Student: The target is a RidA family protein from an unclassified Curtobacterium, possibly just one domain of it.

Target sequence: MNDTTRRVPGQLPEFPGAVVHSGLIYAAGIVDEVALRGLARSSSEQMNGALDALIGVVESSGGDSASILRIEAYLASPDDLPAWGSAFNERWPKNAPARTTLITQLALSTLTVEIQAIAAVNQ

Starting minibinder: GPEVKVKKKFELEGVSDHEALDIILKEVQKAKEKYGLDSEDGELIVEVTMDGSEEEVKQFEKRLKRVAKTMLRKAKVKVIARPR

In silico complex, binder last:
């Protein structure tokens, strides 16, 4: 039982979207799918798209938005903070996951946000 | 206002899910812009025939619907994917 580890496909073929072990879901770095493919997206669109993609991966892993325990967000600029806050608050008006937000250079210059998360598998 | 419905059919062979998303989302973006689809009167229907097991194709269908809905927030989006 403790040796059971499974992997859920993600946004890129090179690594999983999540690794599931011992009832915990470890989501990889997740971005807006549309912006990842080079299509123009506002900061607000990217925040919503990234969170929707995260919830999708968590659901595929056996959880849901309410079972997300912690989110870490990496924003391209302080100017992106209001869009991040708005998208986050829309999804968790109550019982929000633990949250860390950093400003940093992202791997692709067109991205405004990348997130990772830990979630629980539903019983 | 008048109802705007757009249907796009994709017959895909020899492409990965990643490549399929690239193809389809670019066409969704073009349709969104051309027809002004992202409104309460808009509807997009996507039909995809692609390689894969029934389970793999059903998972792709869910992913595609989720992503397309982020592009067309006000419109109705229907996605149907089936194995070749």

Tutor: Every structure and every effect on binding here comes from computation, not from experiment.

Student: What does the binder mutant R63Q/R73G do?

Tutor: It ranks far lower than the start, and its placement on the target becomes uncertain. R63, on the binder's second helix, forms a salt bridge with target E33, which neutral glutamine cannot keep. R73 has no stable target contact, but glycine might loosen its loop. Either mutation could be responsible.

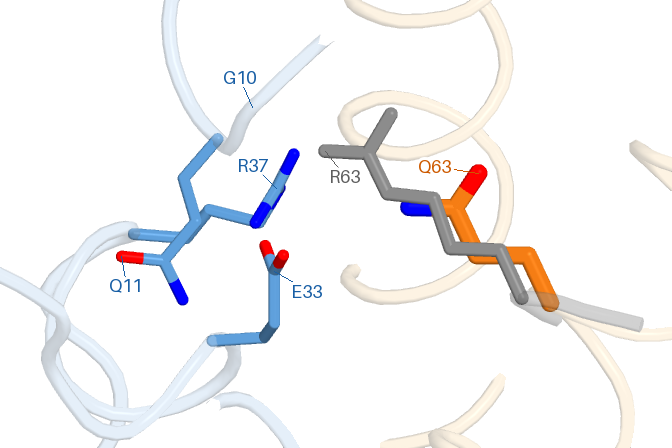
R63Q near target G10, Q11, E33 and R37, with the old side chain gray, the new one orange and target residues blue. Here and below, any dashes link polar atoms that lie close in one sampled model; the text follows the consensus of the predictions, so the two can differ.

Student: And L21F/M71R?

Tutor: This mutant is predicted to bind far worse, with no reliable docking. L21, on the first helix, lies against target R37, and M71, on the second, against target V34. Phenylalanine adds bulk, while arginine brings charge to a nonpolar contact, so both are plausible culprits.

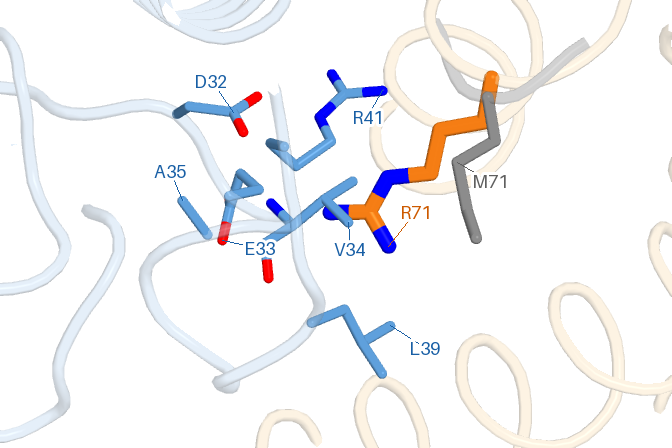
M71R laid onto the earlier design's pose, near target E33, V34, L39 and R41.

Student: What about K26R/T70S?

Tutor: It ranks higher and becomes the running best. K26, on the first helix, only grazes target L39, whereas R26 hydrogen-bonds to the backbone of target R37. S70, on the second helix, keeps threonine's hydrogen bonds to target R41, including the backbone one. Binder H18 also gains a backbone hydrogen bond to R37. Arginine's reach may explain the gain, though the two mutations arrive together.

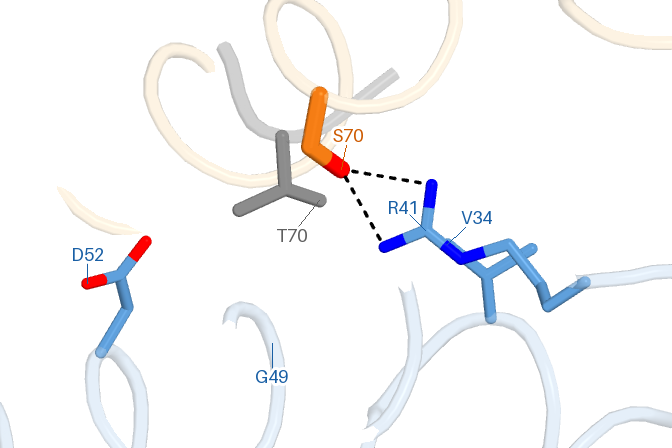
T70S beside target V34, R41, G49 and D52.

Student: How does L21I/R66P/M71N fare on that background?

Tutor: The modelled interaction gets much weaker, and no dependable pose emerges. R66 rests against target D52, and proline is likely to distort the binder's second helix there. Asparagine is a short, polar partner for target V34, and isoleucine reshapes the contact with target R37.

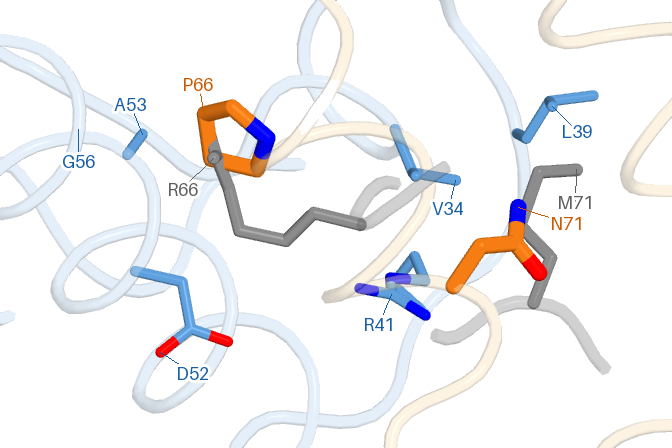
R66P and M71N near target V34, R41, D52 and G56.

Student: What happens with L21A/D22Q/R26I?

Tutor: It underperforms the running best by a wide margin in silico. A21 hardly reaches target R37, I26 cannot make arginine's hydrogen bond, and binder H18 loses its backbone bond to R37. Q22 does lie against R37 and bond to its backbone, where D22 has only a marginal contact, but that apparently cannot offset the losses.

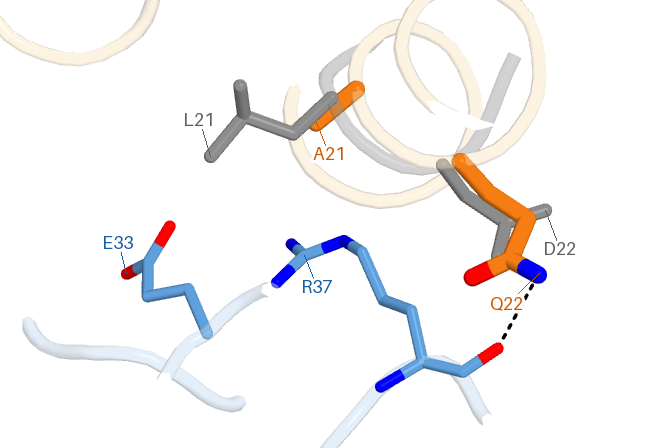
D22Q and L21A beside target E33 and R37.

Student: And Q29Y/R63T?

Tutor: The ranking is about the same, so the running best stays. Q29, on the first helix, touches target L39. Tyrosine keeps that contact, extends to target V34 and hydrogen-bonds to the backbone of target A40. T63 gives up the salt bridge to target E33, but also removes a positive charge near target R37. Elsewhere, binder K62 pairs with target E59, and binder H18 rearranges its hydrogen bonds. Gains and losses may cancel.

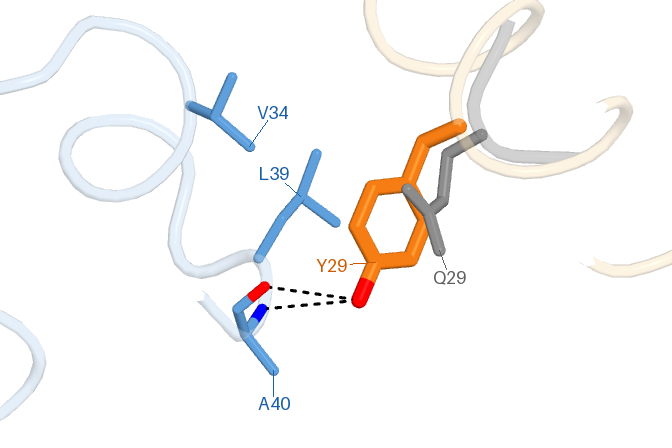
Q29Y beside target V34, L39 and A40.

Student: What does R66Y/S70Q give?

Tutor: A far lower rank, with no trustworthy placement. Tyrosine removes a positive charge beside target D52. Glutamine is much longer than serine and may not fit where the binder's backbone approaches target R41.

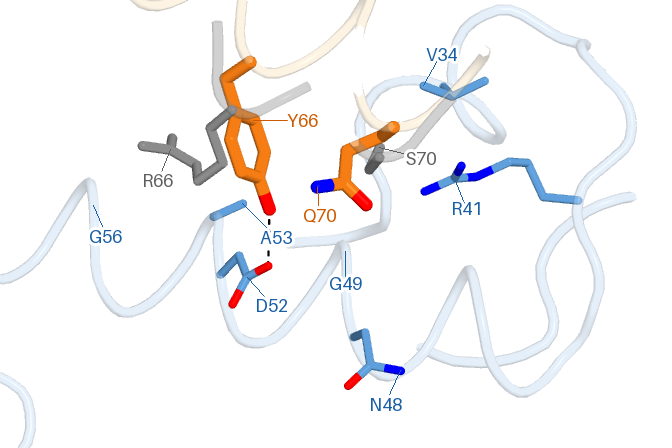
R66Y and S70Q near target R41, G49, D52 and G56.

Student: How about D22R/Q29M/M71H?

Tutor: Predicted binding is much worse, and the docking is again uncertain. R22 would put a positive charge near target R37, and H71 would replace a flexible, nonpolar partner for target V34 with a polar ring. Methionine seems a reasonable neighbor for target L39, but its own effect is hidden.

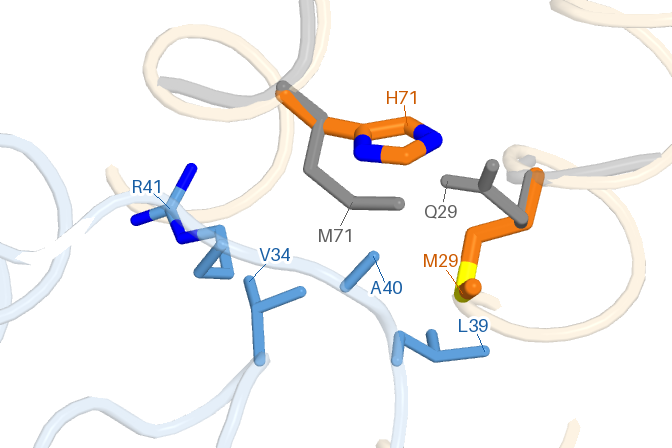
M71H and Q29M laid onto the earlier design's pose, near target V34, L39, A40 and R41.

Student: And H18Y/I80K?

Tutor: It performs about as well as the running best in silico and is not carried forward. H18, on the first helix, touches target P13 and hydrogen-bonds to target R37 and the backbone of target Q11. Tyrosine keeps the backbone bond to R37 and lies against target L12 and P13, in what looks like an even trade of polar contacts for nonpolar ones. Position 80, on the binder's third strand, has no lasting target contact either way.

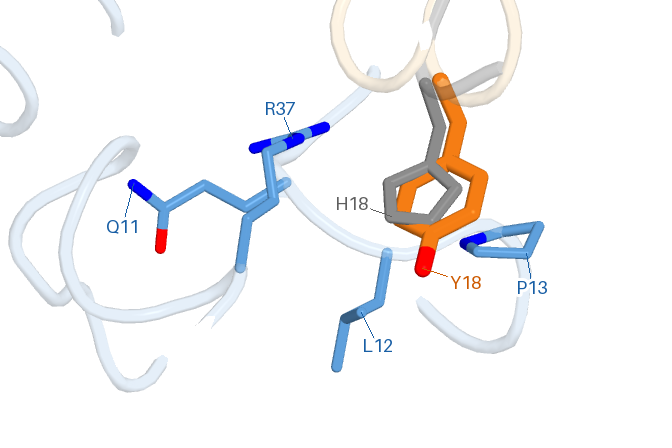
H18Y beside target Q11, L12, P13 and R37.

Student: What about H18Y/L25E/S70W?

Tutor: That ranks far lower, with no credible pose. H18Y is tolerated in the previous mutant, which points to the other mutations. Tryptophan probably crowds the site by target R41. L25 only skims target R37 and L39, but a charge there could disturb the binder's own packing.

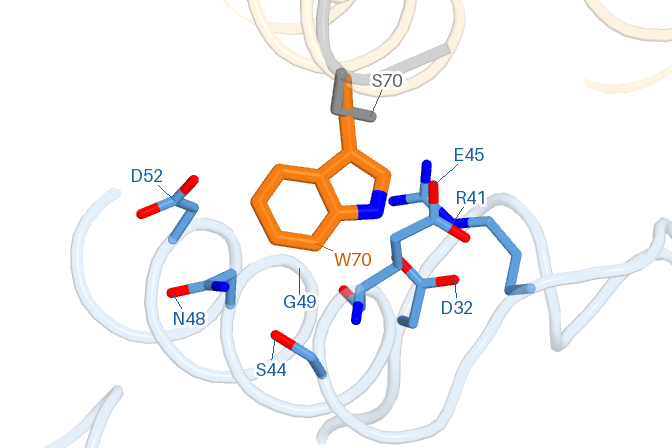
S70W laid onto the earlier design's pose, near target R41, E45, G49 and D52.

Student: What comes of D17P/H18Y/Q29N?

Tutor: The modelled interaction is essentially unchanged, and the running best stands. Y18 lies along target Q11, L12 and P13, without histidine's hydrogen bonds. N29 still reaches target L39. Position 17 makes no stable target contact, and proline is probably tolerated because it sits near the start of the helix.

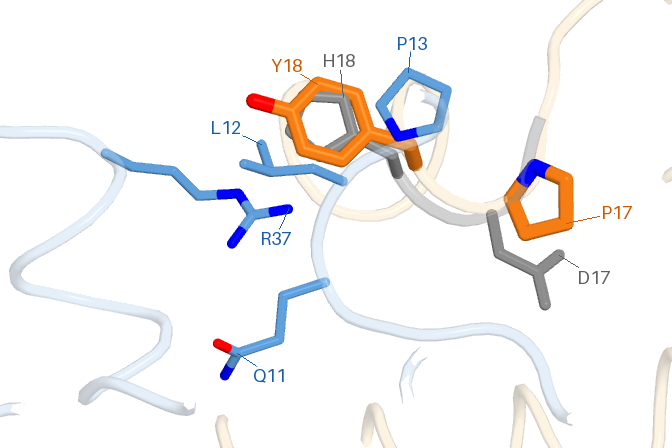
H18Y and D17P near target Q11, L12, P13 and R37.

Student: And R26I/S70T?

Tutor: It is predicted to bind far worse. T70 keeps the hydrogen bonds to target R41 and also touches target D52, while binder R66 gains a salt bridge to target E59. However, I26 loses the bond to the backbone of target R37, binder H18 loses its backbone bond to R37, and binder Q29 leaves target L39. Since threonine keeps serine's bonds, losing R26 is the likelier cause.

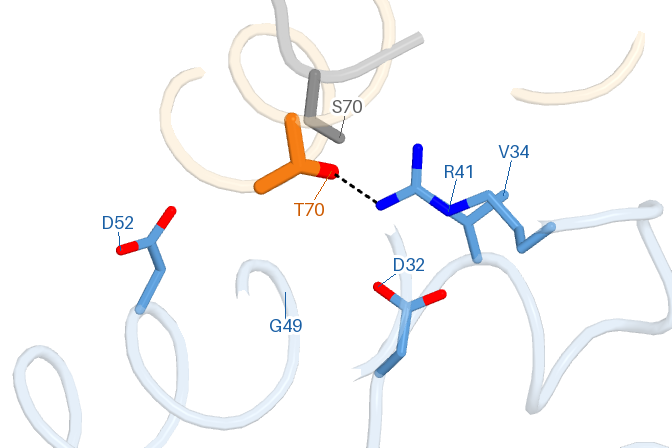
S70T beside target V34, R41, G49 and D52.

Student: How does V4K/H18Y/K76E do?

Tutor: It outperforms the running best in silico and takes its place. Y18 lies against target L12, P13 and R37 and keeps the backbone hydrogen bond to R37. Binder R73 gains a salt bridge with target E45. Positions 4 and 76, on the binder's strands, make no steady contact before or after. Because H18Y brings no gain in earlier mutants, they may help indirectly, but the contacts do not show how.

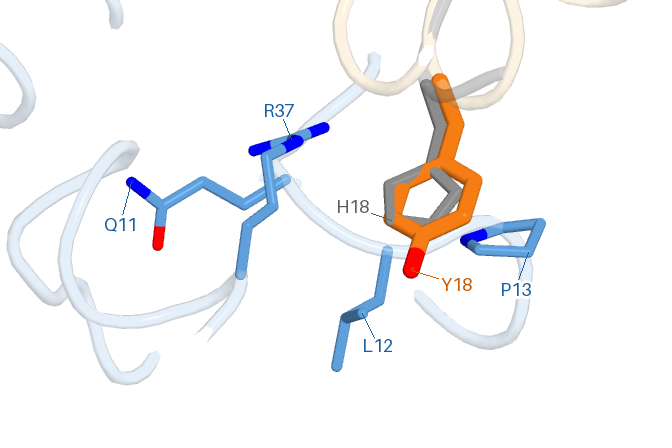
H18Y near target Q11, L12, P13 and R37.

Student: From there, what does D22H/Q29N/K62Q do?

Tutor: It ranks lower. In the running best, D22 forms a salt bridge with target R37, and K62 with target E59. Both disappear, as does the backbone bond from binder Y18 to R37. N29 still touches target L39 and is tolerated in an earlier mutant, so the lost charge pairs are the likelier explanation.

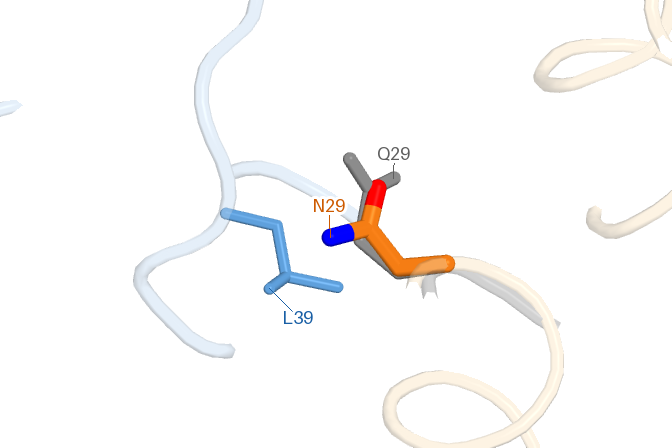
Q29N beside target L39.

Student: And L21F/K62R/R63E?

Tutor: The modelled interaction weakens sharply. F21 touches target E33 as well as R37, but R62 fails to keep the salt bridge to target E59, despite its charge. E63 loses the bridge to target E33 and may be repelled by it. Binder R73 also loses target E45, and a new hydrogen bond from binder Q59 to target S60 does not appear to compensate.

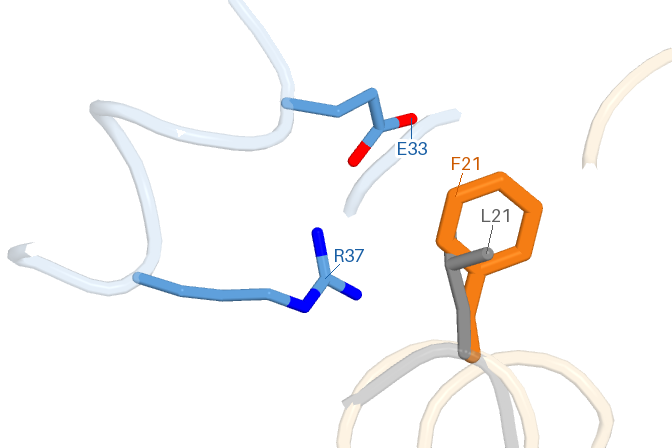
L21F beside target E33 and R37.

Student: What about Y18K/L21A/R66Q?

Tutor: It ranks far lower and has no well-defined pose. Lysine replaces the ring against target L12 and P13 and brings positive charge near target R37. Alanine shrinks another contact with R37, and glutamine removes the charge beside target D52. Their effects cannot be separated.

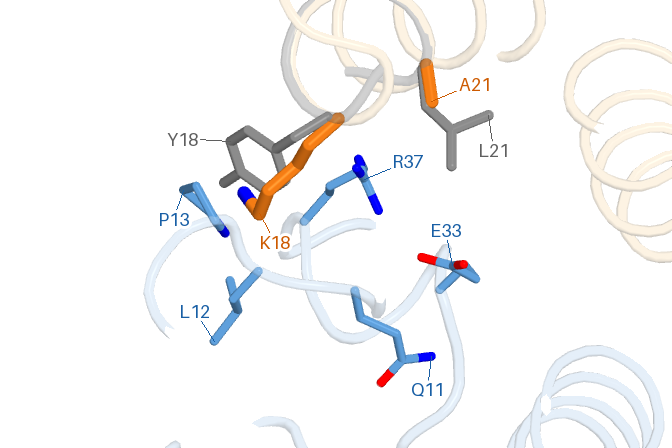
Y18K and L21A laid onto the earlier design's pose, near target L12, P13, E33 and R37.

Student: And D22F/Q59M?

Tutor: This mutant underperforms heavily in silico. F22 lies against target R37 but cannot form a salt bridge. Binder Y18 and R26 lose their hydrogen bonds to R37, and binder R73 loses target E45. Position 59 only brushes target S60 before and after, so D22F is the stronger suspect.

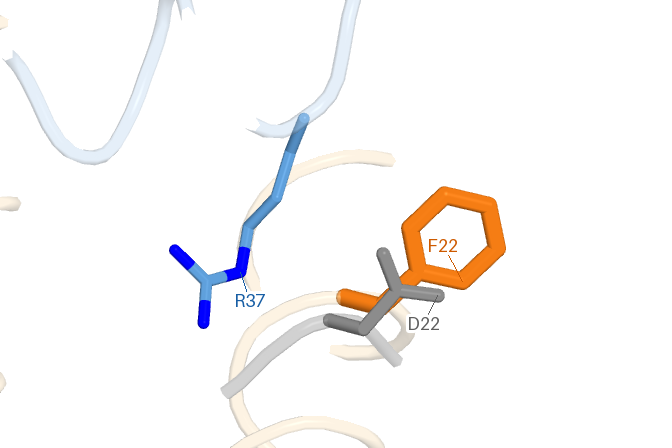
D22F beside target R37.

Student: Which design is best overall?

Tutor: The one carrying V4K/H18Y/K26R/T70S/K76E. It ranks far higher than the start, and its interface is predicted with confidence.

Final sequence: GPEKKVKKKFELEGVSDYEALDIILREVQKAKEKYGLDSEDGELIVEVTMDGSEEEVKQFEKRLKRVAKSMLRKAEVKVIARPR

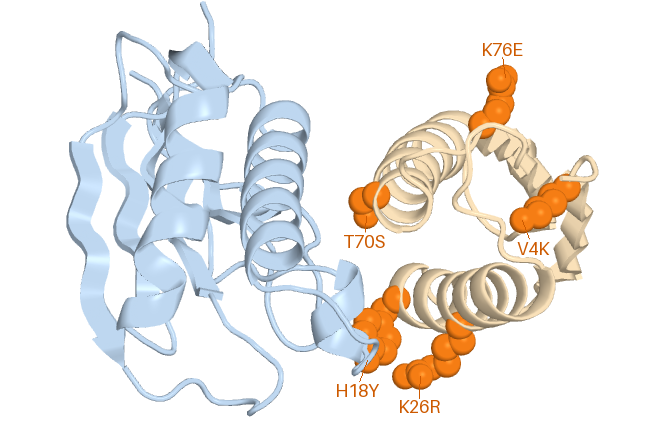
The whole final complex, with the target pale blue, the binder pale orange and side chains that differ from the start as orange spheres.

Student: So what does this target want from a binder?

Tutor: The predictions favor a first helix that surrounds target R37, with tyrosine or histidine at 18, leucine at 21, aspartate at 22 for the salt bridge, and arginine at 26 to reach the target's backbone. Position 29, beside target L39, is more permissive, accepting glutamine, asparagine or tyrosine.

On the second helix, they favor a small residue such as serine at 70 by target R41, with nonpolar V67 and M71 against target E33 and V34. Binder K62, R63, R66 and nearby R73 offer positive charges to target E59, E33, D52 and E45, respectively, although R63 can be replaced in one mutant without loss.

The predictions argue against stripping the polar contacts around target R37, large residues at 70, polar residues at 71, and proline within the second helix. Every mutant that changes L21, R66 or M71 ranks far lower, but each carries other mutations too, so these are cautions rather than isolated effects.